Q: The target is a bacterial gamma-butyrobetaine hydroxylase-like N-terminal domain-containing protein.

Target sequence: MSNTETPQPTQIQLHKKSRLLGVDFSDGSSFRFPCEYLRVFSPAAEVAGSGRPESGKKDVNIETLEPKGSYALQIIFDDGHDTGIYSWERLYDLGINQQKYWQEYLDSLEEHDLTRDSDDTEPDKPENINLHIMYFNYLVNKLGTQEERITLPAKRVKTVQDLLSILRTRKLERGYLLAEDSVRVTVNRQFAEPFTRLEDGDEIGIVPNSPNPPPPPEK

Starting nanobody, numbered sequentially along the chain: QVQLVESGGGLVQPGGSLRLSCAASGIIFSEYTVGWYRQAPGKQRELVARSTVGGSTEYADSVKGRFTISRDNDKSTVYLQMNSLKPEDTAVYYCNIEKLYGDIGLKISSWGQGTQVTVSS

A model of the two together, with the target as the first chain:
């Protein structure tokens, strides 16, 4: 009883582009929750008790959030789910068990022949994605251009990570300059994570992590 | 719902100027502390400027005299006027809004996605 008190959150940070909610607790713990994870483990969904995992929530985002009294966070998602009230204990449990619960969720999806994919992904998307890429610092001289406009199959280029992989291949022997650990990427002038999704017409900035290029690989 | 839309970043020569804007929606803007932070490659995110609910302003020492934060509560917008830009100012600049729930000791903030400022060398 006396030693089971849940740490209290001290800071909550919403990152809408990355679809992440950061939560820091008084015991020094710091968790980063994908919005999908919070959505599929919503307390309201658990109460339903169906046994079938929530599916199709890969692209869900948090629309708004607000403290509920002194004990919980209310989260409203952009898919219309507005009954999720997450106690501090629930958030902490979700944080310390994130890897375990996520794997159990993925296993459950497979068992039910379900996917994370959204029902409305792809129907309105073009077959190709058009991107405007800008290079910075030493990349301009090393790659021989300040910018390029590129058209790629949308099926092959869904995230920043996909784009970097394709660009590395297309730059041939100079592709090493675009290694994931050598550059940071912006999407529409905002820094992005490797898993950030790309959309047709996006402006991509590729910014080196260092003022000096990495050495060429042997051979 | 809270949304922050940043604009005004770009590539500029040393000594140039840029004006960043961050338009907020879904909040009562006058109740929030608002500000700009930046993160250069390989460095931690740092405060650049902030404007409190009471109207006080705070600046990092490295930008005092060159940058000016202002807010327009009627337009729910915070601005950063950046003059005399230096290569050291190259970073992603993030809009941030924050509200303190003092009764429970909790600070809730929302970050913009950042806008790149690059001062060419």
């Amino acid at each position: 009883m006396s030693n089971t008190e849940t740490p209290q959150p001290t800071q909550i940070q919403l990152h809408k582009k990355s679809r992440l909610l950061g939560v820091d607790f008084s015991d020094g713990s710091s968790f980063r929750f994908p919005c999908e994870y919070l959505r599929v483990f919503s307390p309201a969904a658990e109460v339903a008790g169906s046994g079938r995992p929530e599916s199709g929530k890969k692209d869900v985002n948090i629309e708004t959030l607000e403290p509920k009294g002194s004990y919980a966070l209310q989260i409203i998602f952009d898919d219309g789910h507005d009954t999720g009230i997450y106690s501090w204990e629930r958030l902490y449990d979700l944080g310390i068990n994130q890897q375990k619960y996520w794997q159990e969720y993925l296993d459950s999806l497979e068992e039910h022949d379900l996917t994370r994919d959204s029902d409305d992904t792809e129907p309105d998307k073009p077959e190709n994605i058009n991107l405007h890429i800008m290079y910075f610092n030493y990349l301009v001289n090393k790659l021989g251009t300040q910018e390029e406009r590129i058209t790629l199959p949308a099926k092959r280029v869904k995230t920043v990570q996909d784009l970097l992989s394709i660009l590395r291949t297309r730059k041939l022997e100079r592709g090493y300059l675009l290694a994931e650990d050598s550059v940071r990427v912006t999407v529409n002038r905002q820094f992005a994570e490797p898993f950030t999704r790309l959309e047709d017409g996006d402006e991509i900035g590729i910014v080196p992590n260092s003022p000096n290029p990495p050495p060429p690989p042997e051979k | 719902q809270v949304q922050l839309v940043e604009s005004g970043g770009g590539l500029v020569q040393p000594g140039g100027s840029l004006r960043l804007s961050c338009a907020a929606s879904g909040i009562i803007f006058s109740e929030y502390t608002v500000g700009w932070y930046r993160q250069a490659p390989g460095k931690q995110r740092e405060l650049v400027a902030r404007s409190t609910v009471g109207g006080s302003t705070e600046y990092a020492d490295s930008v005092k005299g060159r940058f000016t934060i202002s807010r327009d509560n009627d337009k729910s917008t915070v601005y950063l006027q950046m003059n005399s830009l230096k290569p050291e100012d190259t970073a992603v600049y993030y809009c941030n809004i924050e509200k303190l729930y003092g009764d429970i000791g909790l600070k809730i903030s929302s970050w913009g996605q950042g806008t790149q400022v690059t001062v060419s060398s």

A: All the structures and binding effects discussed here are computed, not measured.

Q: The first step makes Y101→M and L106→S in the binder's CDR3 loop. What happens?

A: Predicted binding is much weaker. In the parent sequence, Y101 rests against target P67, and L106 sits among target P9, T10, Q11, I12 and W88. The variant has no reliable pose. Small, polar serine is probably a poor substitute for leucine in that partly hydrophobic site, though either mutation could contribute.

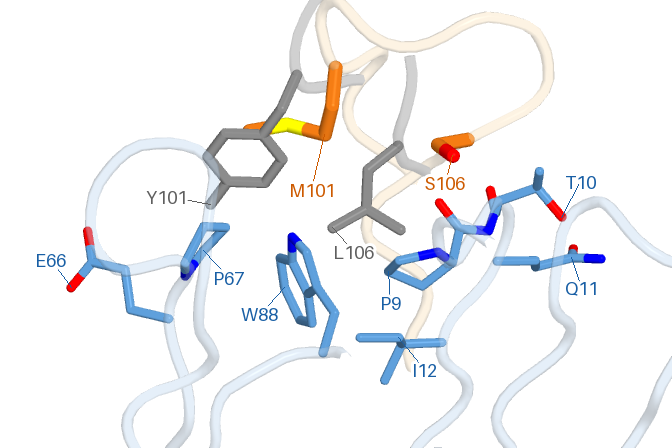
L106→S and Y101→M on the parent's pose, with old side chains gray, new ones orange, and target residues including I12, P67 and W88 blue. Throughout, dashed lines are the polar contacts of just the one model drawn; the text follows the consensus of the predictions, so the two can differ.

Q: Back on the starting sequence, what about Y101→F with S110→D, also in CDR3?

A: That is a large predicted loss. Phenylalanine keeps the ring that lay on target P67 but lacks the hydroxyl, while aspartate puts a charge where serine only grazed target L14. The binder cannot be placed with confidence, so the cause stays open.

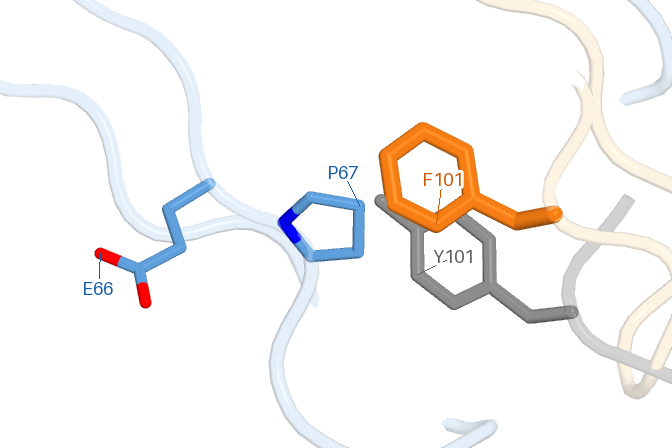
Y101→F beside target E66 and P67.

Q: And G105→P with S109→D, in the same loop?

A: They are expected to hurt badly. The parent's G105 skims target P9 and T10, and S109 forms backbone hydrogen bonds with target I12 and L14, as paired strands do. No dependable pose remains. Proline restricts the backbone and aspartate is generally poor in strands, so either might upset that pairing.

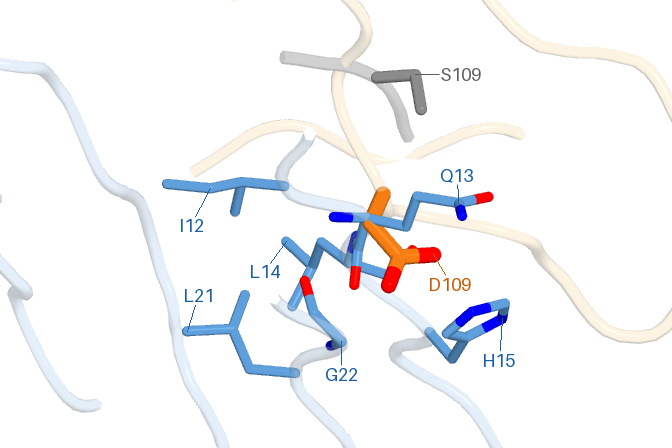
S109→D on the parent's pose, near target I12, Q13, L14 and H15.

Q: How do I104→M and G105→A fare?

A: Predicted binding is far weaker. The parent's I104 lies against target P67 and S70, and the variant's placement is uncertain. Methionine trades a branched side chain for a flexible one, and alanine limits the backbone angles open to glycine. Either could reshape the loop.

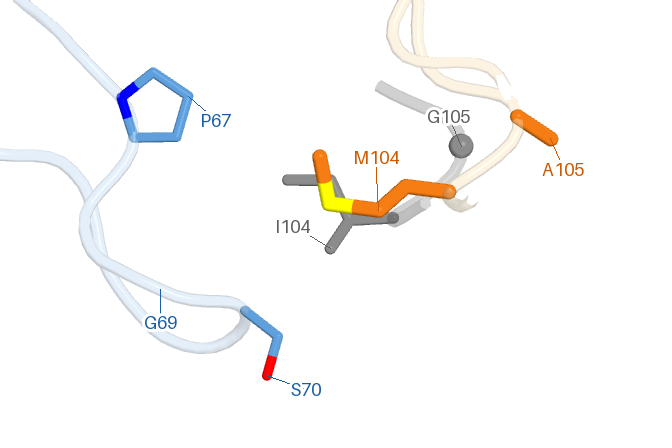
I104→M and G105→A on the parent's pose, with target P67, G69 and S70.

Q: What if S109→D is paired with G105→S?

A: A large predicted loss follows here too. Without a reliable pose, it is unclear whether binder position 105 still brushes target P9 and T10, or whether 109 keeps its backbone bonds to target I12 and L14. Serine is a milder replacement than proline, which points toward the shared aspartate, but both steps also remove the glycine, so neither cause is isolated.

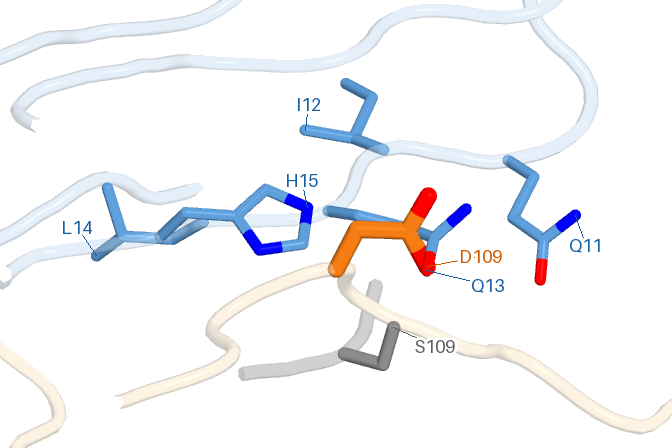
S109→D on the parent's pose, with target Q11, I12, Q13, L14 and H15.

Q: What do L106→I and S109→T do?

A: Predicted binding is about the same, and the parent sequence stays. In a shifted pose, I106 still reaches target P9, I12 and W88, though no longer T10 or Q11. T109 keeps the backbone bonds to target I12 and L14. The pair seems tolerable because hydrophobic packing and strand pairing both survive.

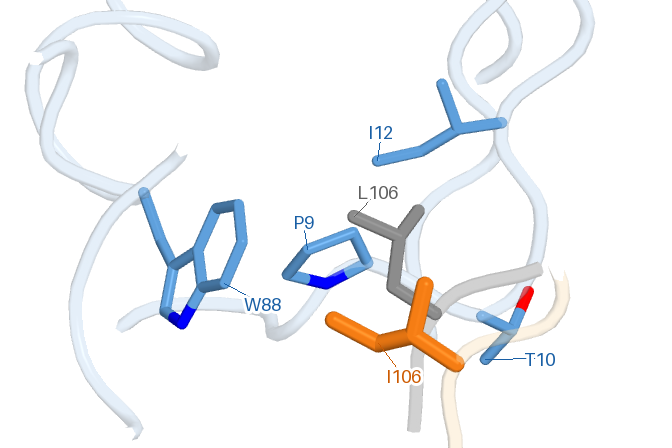
L106→I with target P9, T10, I12 and W88, the parent overlaid on the new pose.

Q: Suppose L106→I comes with G105→A instead?

A: The predicted loss is large. No trustworthy pose shows whether isoleucine still fills leucine's place by target I12 and W88. Since it is tolerated alongside T109, suspicion falls on alanine. Binder G105 makes little contact, so its value may lie in how it lets the loop bend.

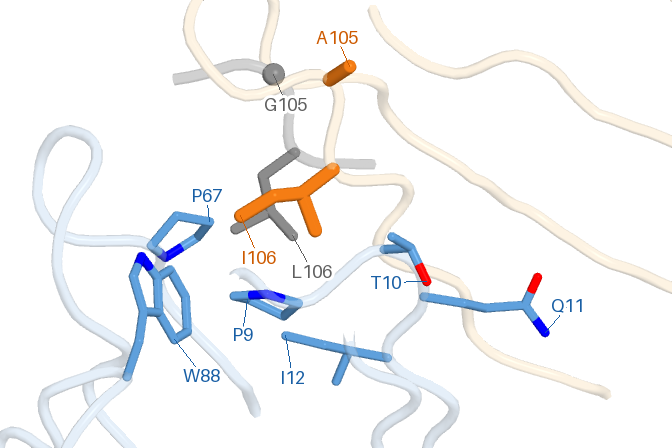
L106→I and G105→A, with target residues including P9, I12, P67 and W88.

Q: What comes of Y101→T with S109→N?

A: Predicted binding is much weaker. Threonine cannot offer target P67 the broad ring face that tyrosine does. Asparagine could in principle keep serine's backbone bonds to target I12 and L14, but the pose is too uncertain to confirm that or divide the blame.

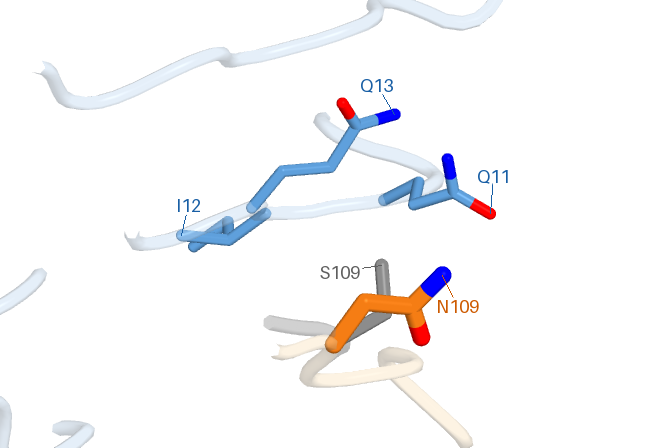
S109→N beside target Q11, I12 and Q13.

Q: And S109→N with S110→Y?

A: This is a predicted gain, and the variant becomes the parent sequence. N109 keeps the backbone bonds and adds packing against target Q13. Where S110 only brushed target L14, Y110 lies against it and hydrogen bonds to the backbone of target L65. The pose shifts, and binder I108 loses contact with target I12. Tyrosine's ring and hydroxyl plausibly suit a hydrophobic patch beside an available backbone group, though the gain belongs to the pair.

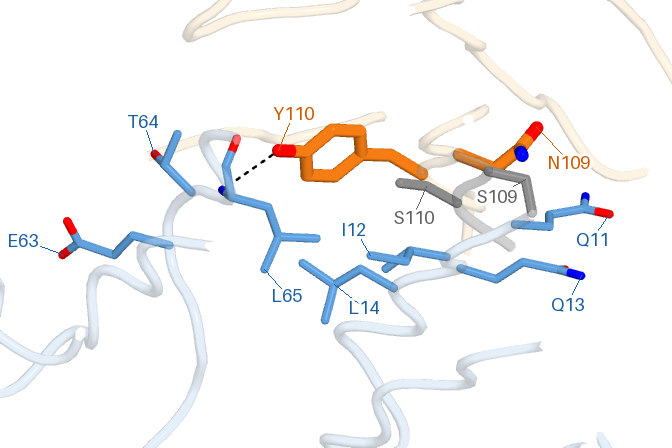
S109→N and S110→Y, with target residues including Q13, L14 and L65.

Q: From that parent, what about Y101→I and G105→L?

A: They are expected to hurt a great deal. The aromatic ring on target P67 goes, and a bulky residue replaces the glycine near target P9 and T10. Lost packing and a strained loop are both possible, but there is no credible pose to inspect.

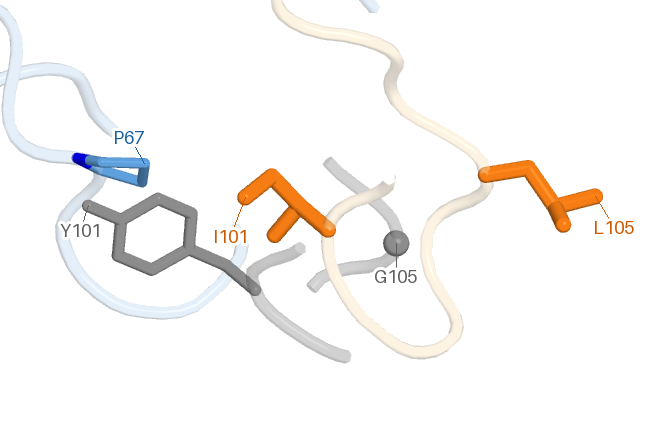
Y101→I and G105→L, with target P67.

Q: How does Y101→F do with N109→Y?

A: It brings a large predicted loss. The pose shifts, yet F101 still meets target P67. Y109 retains asparagine's backbone bonds and its contact with target Q13, and also reaches target Q11. These contacts do not explain the loss, and they show that touching more of the target need not help.

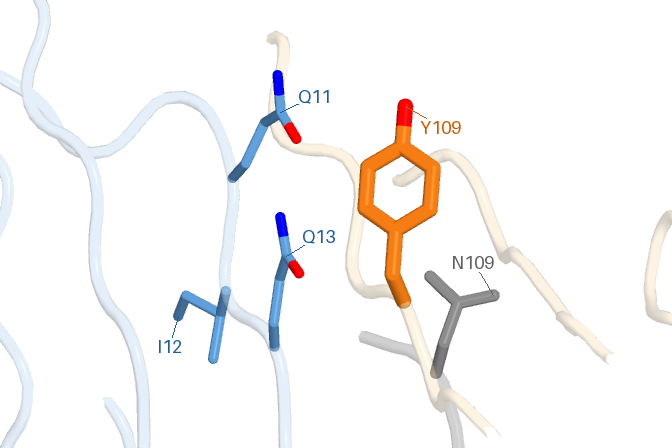
N109→Y beside target Q11, I12 and Q13.

Q: What about I104→A with N109→L?

A: Predicted binding is far weaker. In this parent I104 leans on target S70, whereas the shorter alanine makes no lasting contact. L109 keeps the backbone bonds and extends its packing from target Q13 to Q11. The lost contact may matter, as may setting a hydrophobic side chain against polar glutamines.

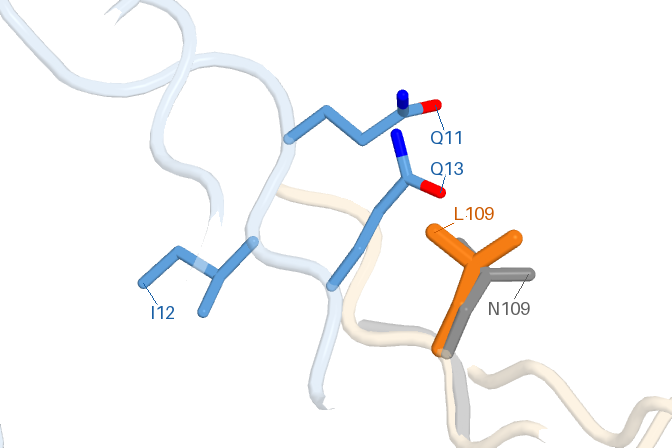
N109→L with target Q11, I12 and Q13, the parent overlaid on the new pose.

Q: And G105→F with N109→Y?

A: Again the predicted loss is large. Despite its ring, F105 only skims target P9 and T10, as glycine does. Y109 keeps the strand pairing and covers target Q11 as well as Q13. This step and the earlier one with Y109 both fare poorly, suggesting that bulk is unwelcome there, although each also changes another apparently sensitive position.

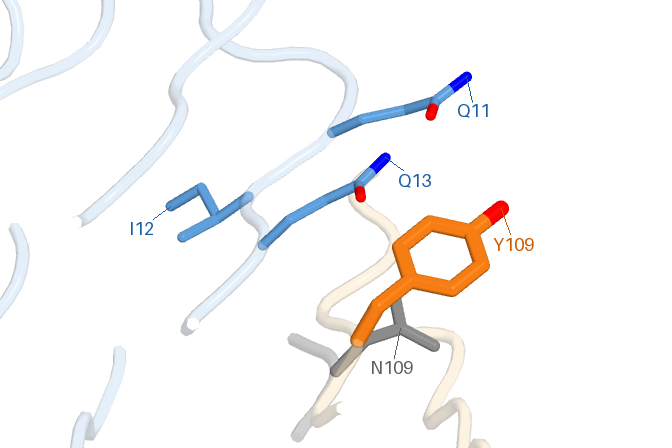
N109→Y with target Q11, I12 and Q13.

Q: What happens with L106→Y and Y110→F?

A: The pair is expected to hurt severely. Tyrosine may be too large for leucine's site by target I12 and W88, and phenylalanine has no hydroxyl to offer the backbone of target L65. With the binder's position unresolved, both remain inferences.

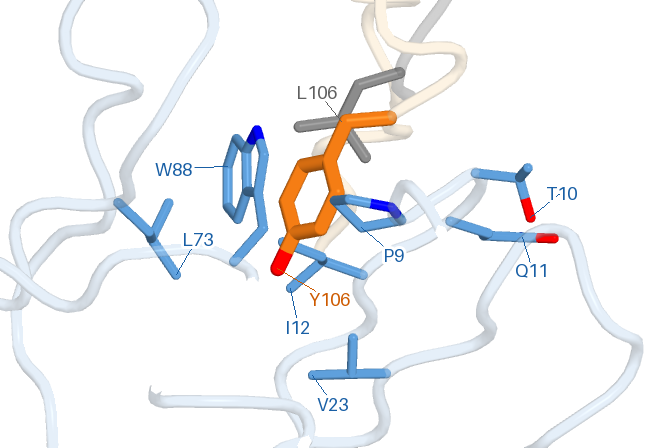
L106→Y on the parent's pose, with target residues including I12, V23, L73 and W88.

Q: How about the CDR3 mutations L100→E and N109→G?

A: Predicted binding is stronger, and both join Y110 in the parent sequence. Neither leucine nor glutamate at binder position 100 holds a steady target contact. G109 gives up packing on target Q13 but keeps the backbone bonds to target I12 and L14. Meanwhile, binder N96 gains a hydrogen bond to target Q13, and binder E98 gains bonds to target Q11 and Q13. Removing the side chain at 109 may let these polar partners meet, though an indirect effect of E100 cannot be excluded.

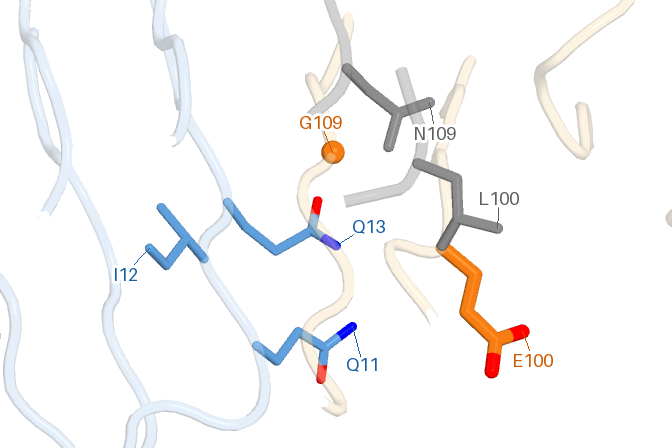
N109→G and L100→E, with target Q11, I12 and Q13.

Q: On that sequence, what do Y101→P and K107→R do?

A: They give a large predicted loss. P101 loses tyrosine's hold on target P67. R107 keeps lysine's backbone bonds to target T10 and I12 and adds packing on target Q11. The missing ring, or proline's constraint on the loop, seems the likelier cause.

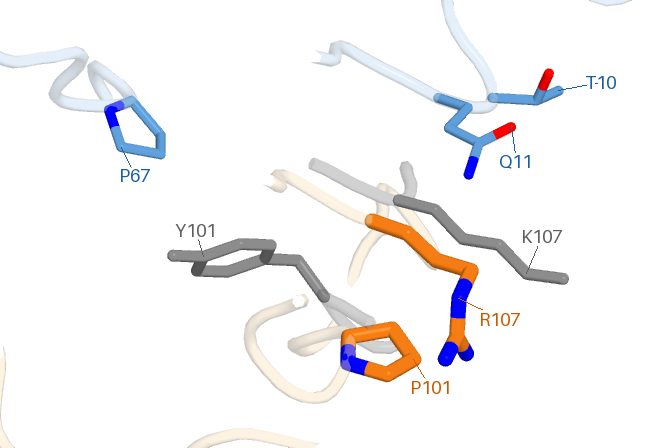
K107→R and Y101→P, with target T10, Q11 and P67.

Q: What about G105→D with L106→Q?

A: Predicted binding is much weaker, and no convincing pose emerges. A charge replaces the glycine near target P9 and T10, and a polar amide replaces the leucine against target I12 and W88. As with serine earlier, the result fits a need for hydrophobic character at 106 without isolating it.

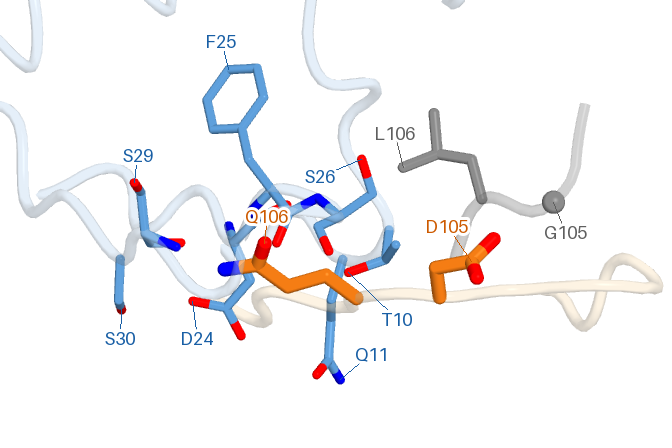
L106→Q and G105→D on the parent's pose, with target residues including T10, Q11, D24 and F25.

Q: And G105→V with K107→R?

A: This step is expected to hurt, so the parent sequence stands. V105, like glycine, hardly meets target P9 and T10. R107 keeps its backbone bonds and now both packs against and hydrogen bonds to target Q11, while binder I108 regains target I12. Those additions do not account for a loss. Valine may impose a cost on the loop's shape.

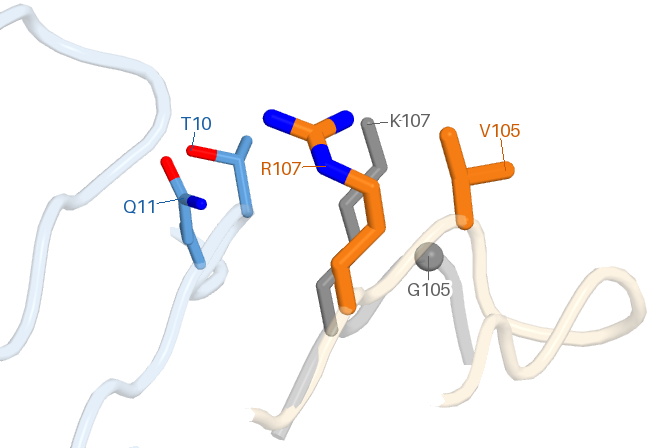
K107→R and G105→V with target T10 and Q11, the parent overlaid on the new pose.

Q: Which design comes out best overall?

A: The one carrying L100→E, S109→G and S110→Y relative to the start, with much stronger predicted binding and a confidently modelled interface.

Its sequence is: QVQLVESGGGLVQPGGSLRLSCAASGIIFSEYTVGWYRQAPGKQRELVARSTVGGSTEYADSVKGRFTISRDNDKSTVYLQMNSLKPEDTAVYYCNIEKEYGDIGLKIGYWGQGTQVTVSS

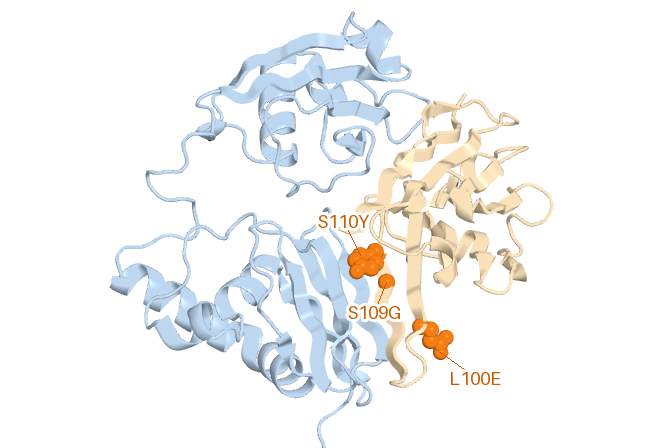
The whole final complex, with the target pale blue, the binder pale orange, and side chains that differ from the start as orange spheres.

Q: So what does this target want from a binder?

A: The predictions favor a strand that pairs with the target's own, with binder positions 107, 109 and 111 bonding to the backbone of target T10, I12 and L14. Around it, they favor an aliphatic side chain at 106, leucine or perhaps isoleucine, against target P9, I12 and W88. Tyrosine is preferred at 101, on target P67, and at 110, where it packs against target L14 and L65 and bonds to the latter's backbone. Binder I104 and I108 add nonpolar packing, the first on target S70 and the second on target L65 and P67.

Target Q11 and Q13 appear best served by polar partners, binder N96 and E98, with glycine at 109 leaving room. The framework takes part too: binder Q1 and V2 meet target E63, W111 meets target Q13 and H15, Q113 meets target K17 and Q190, and V92 meets target F191.

The predictions disfavor designs that replace G105 or Y101, put polar or aromatic residues at 106, or put aspartate, leucine or tyrosine at 109. Because the mutations all come in pairs, each of these preferences is an inference.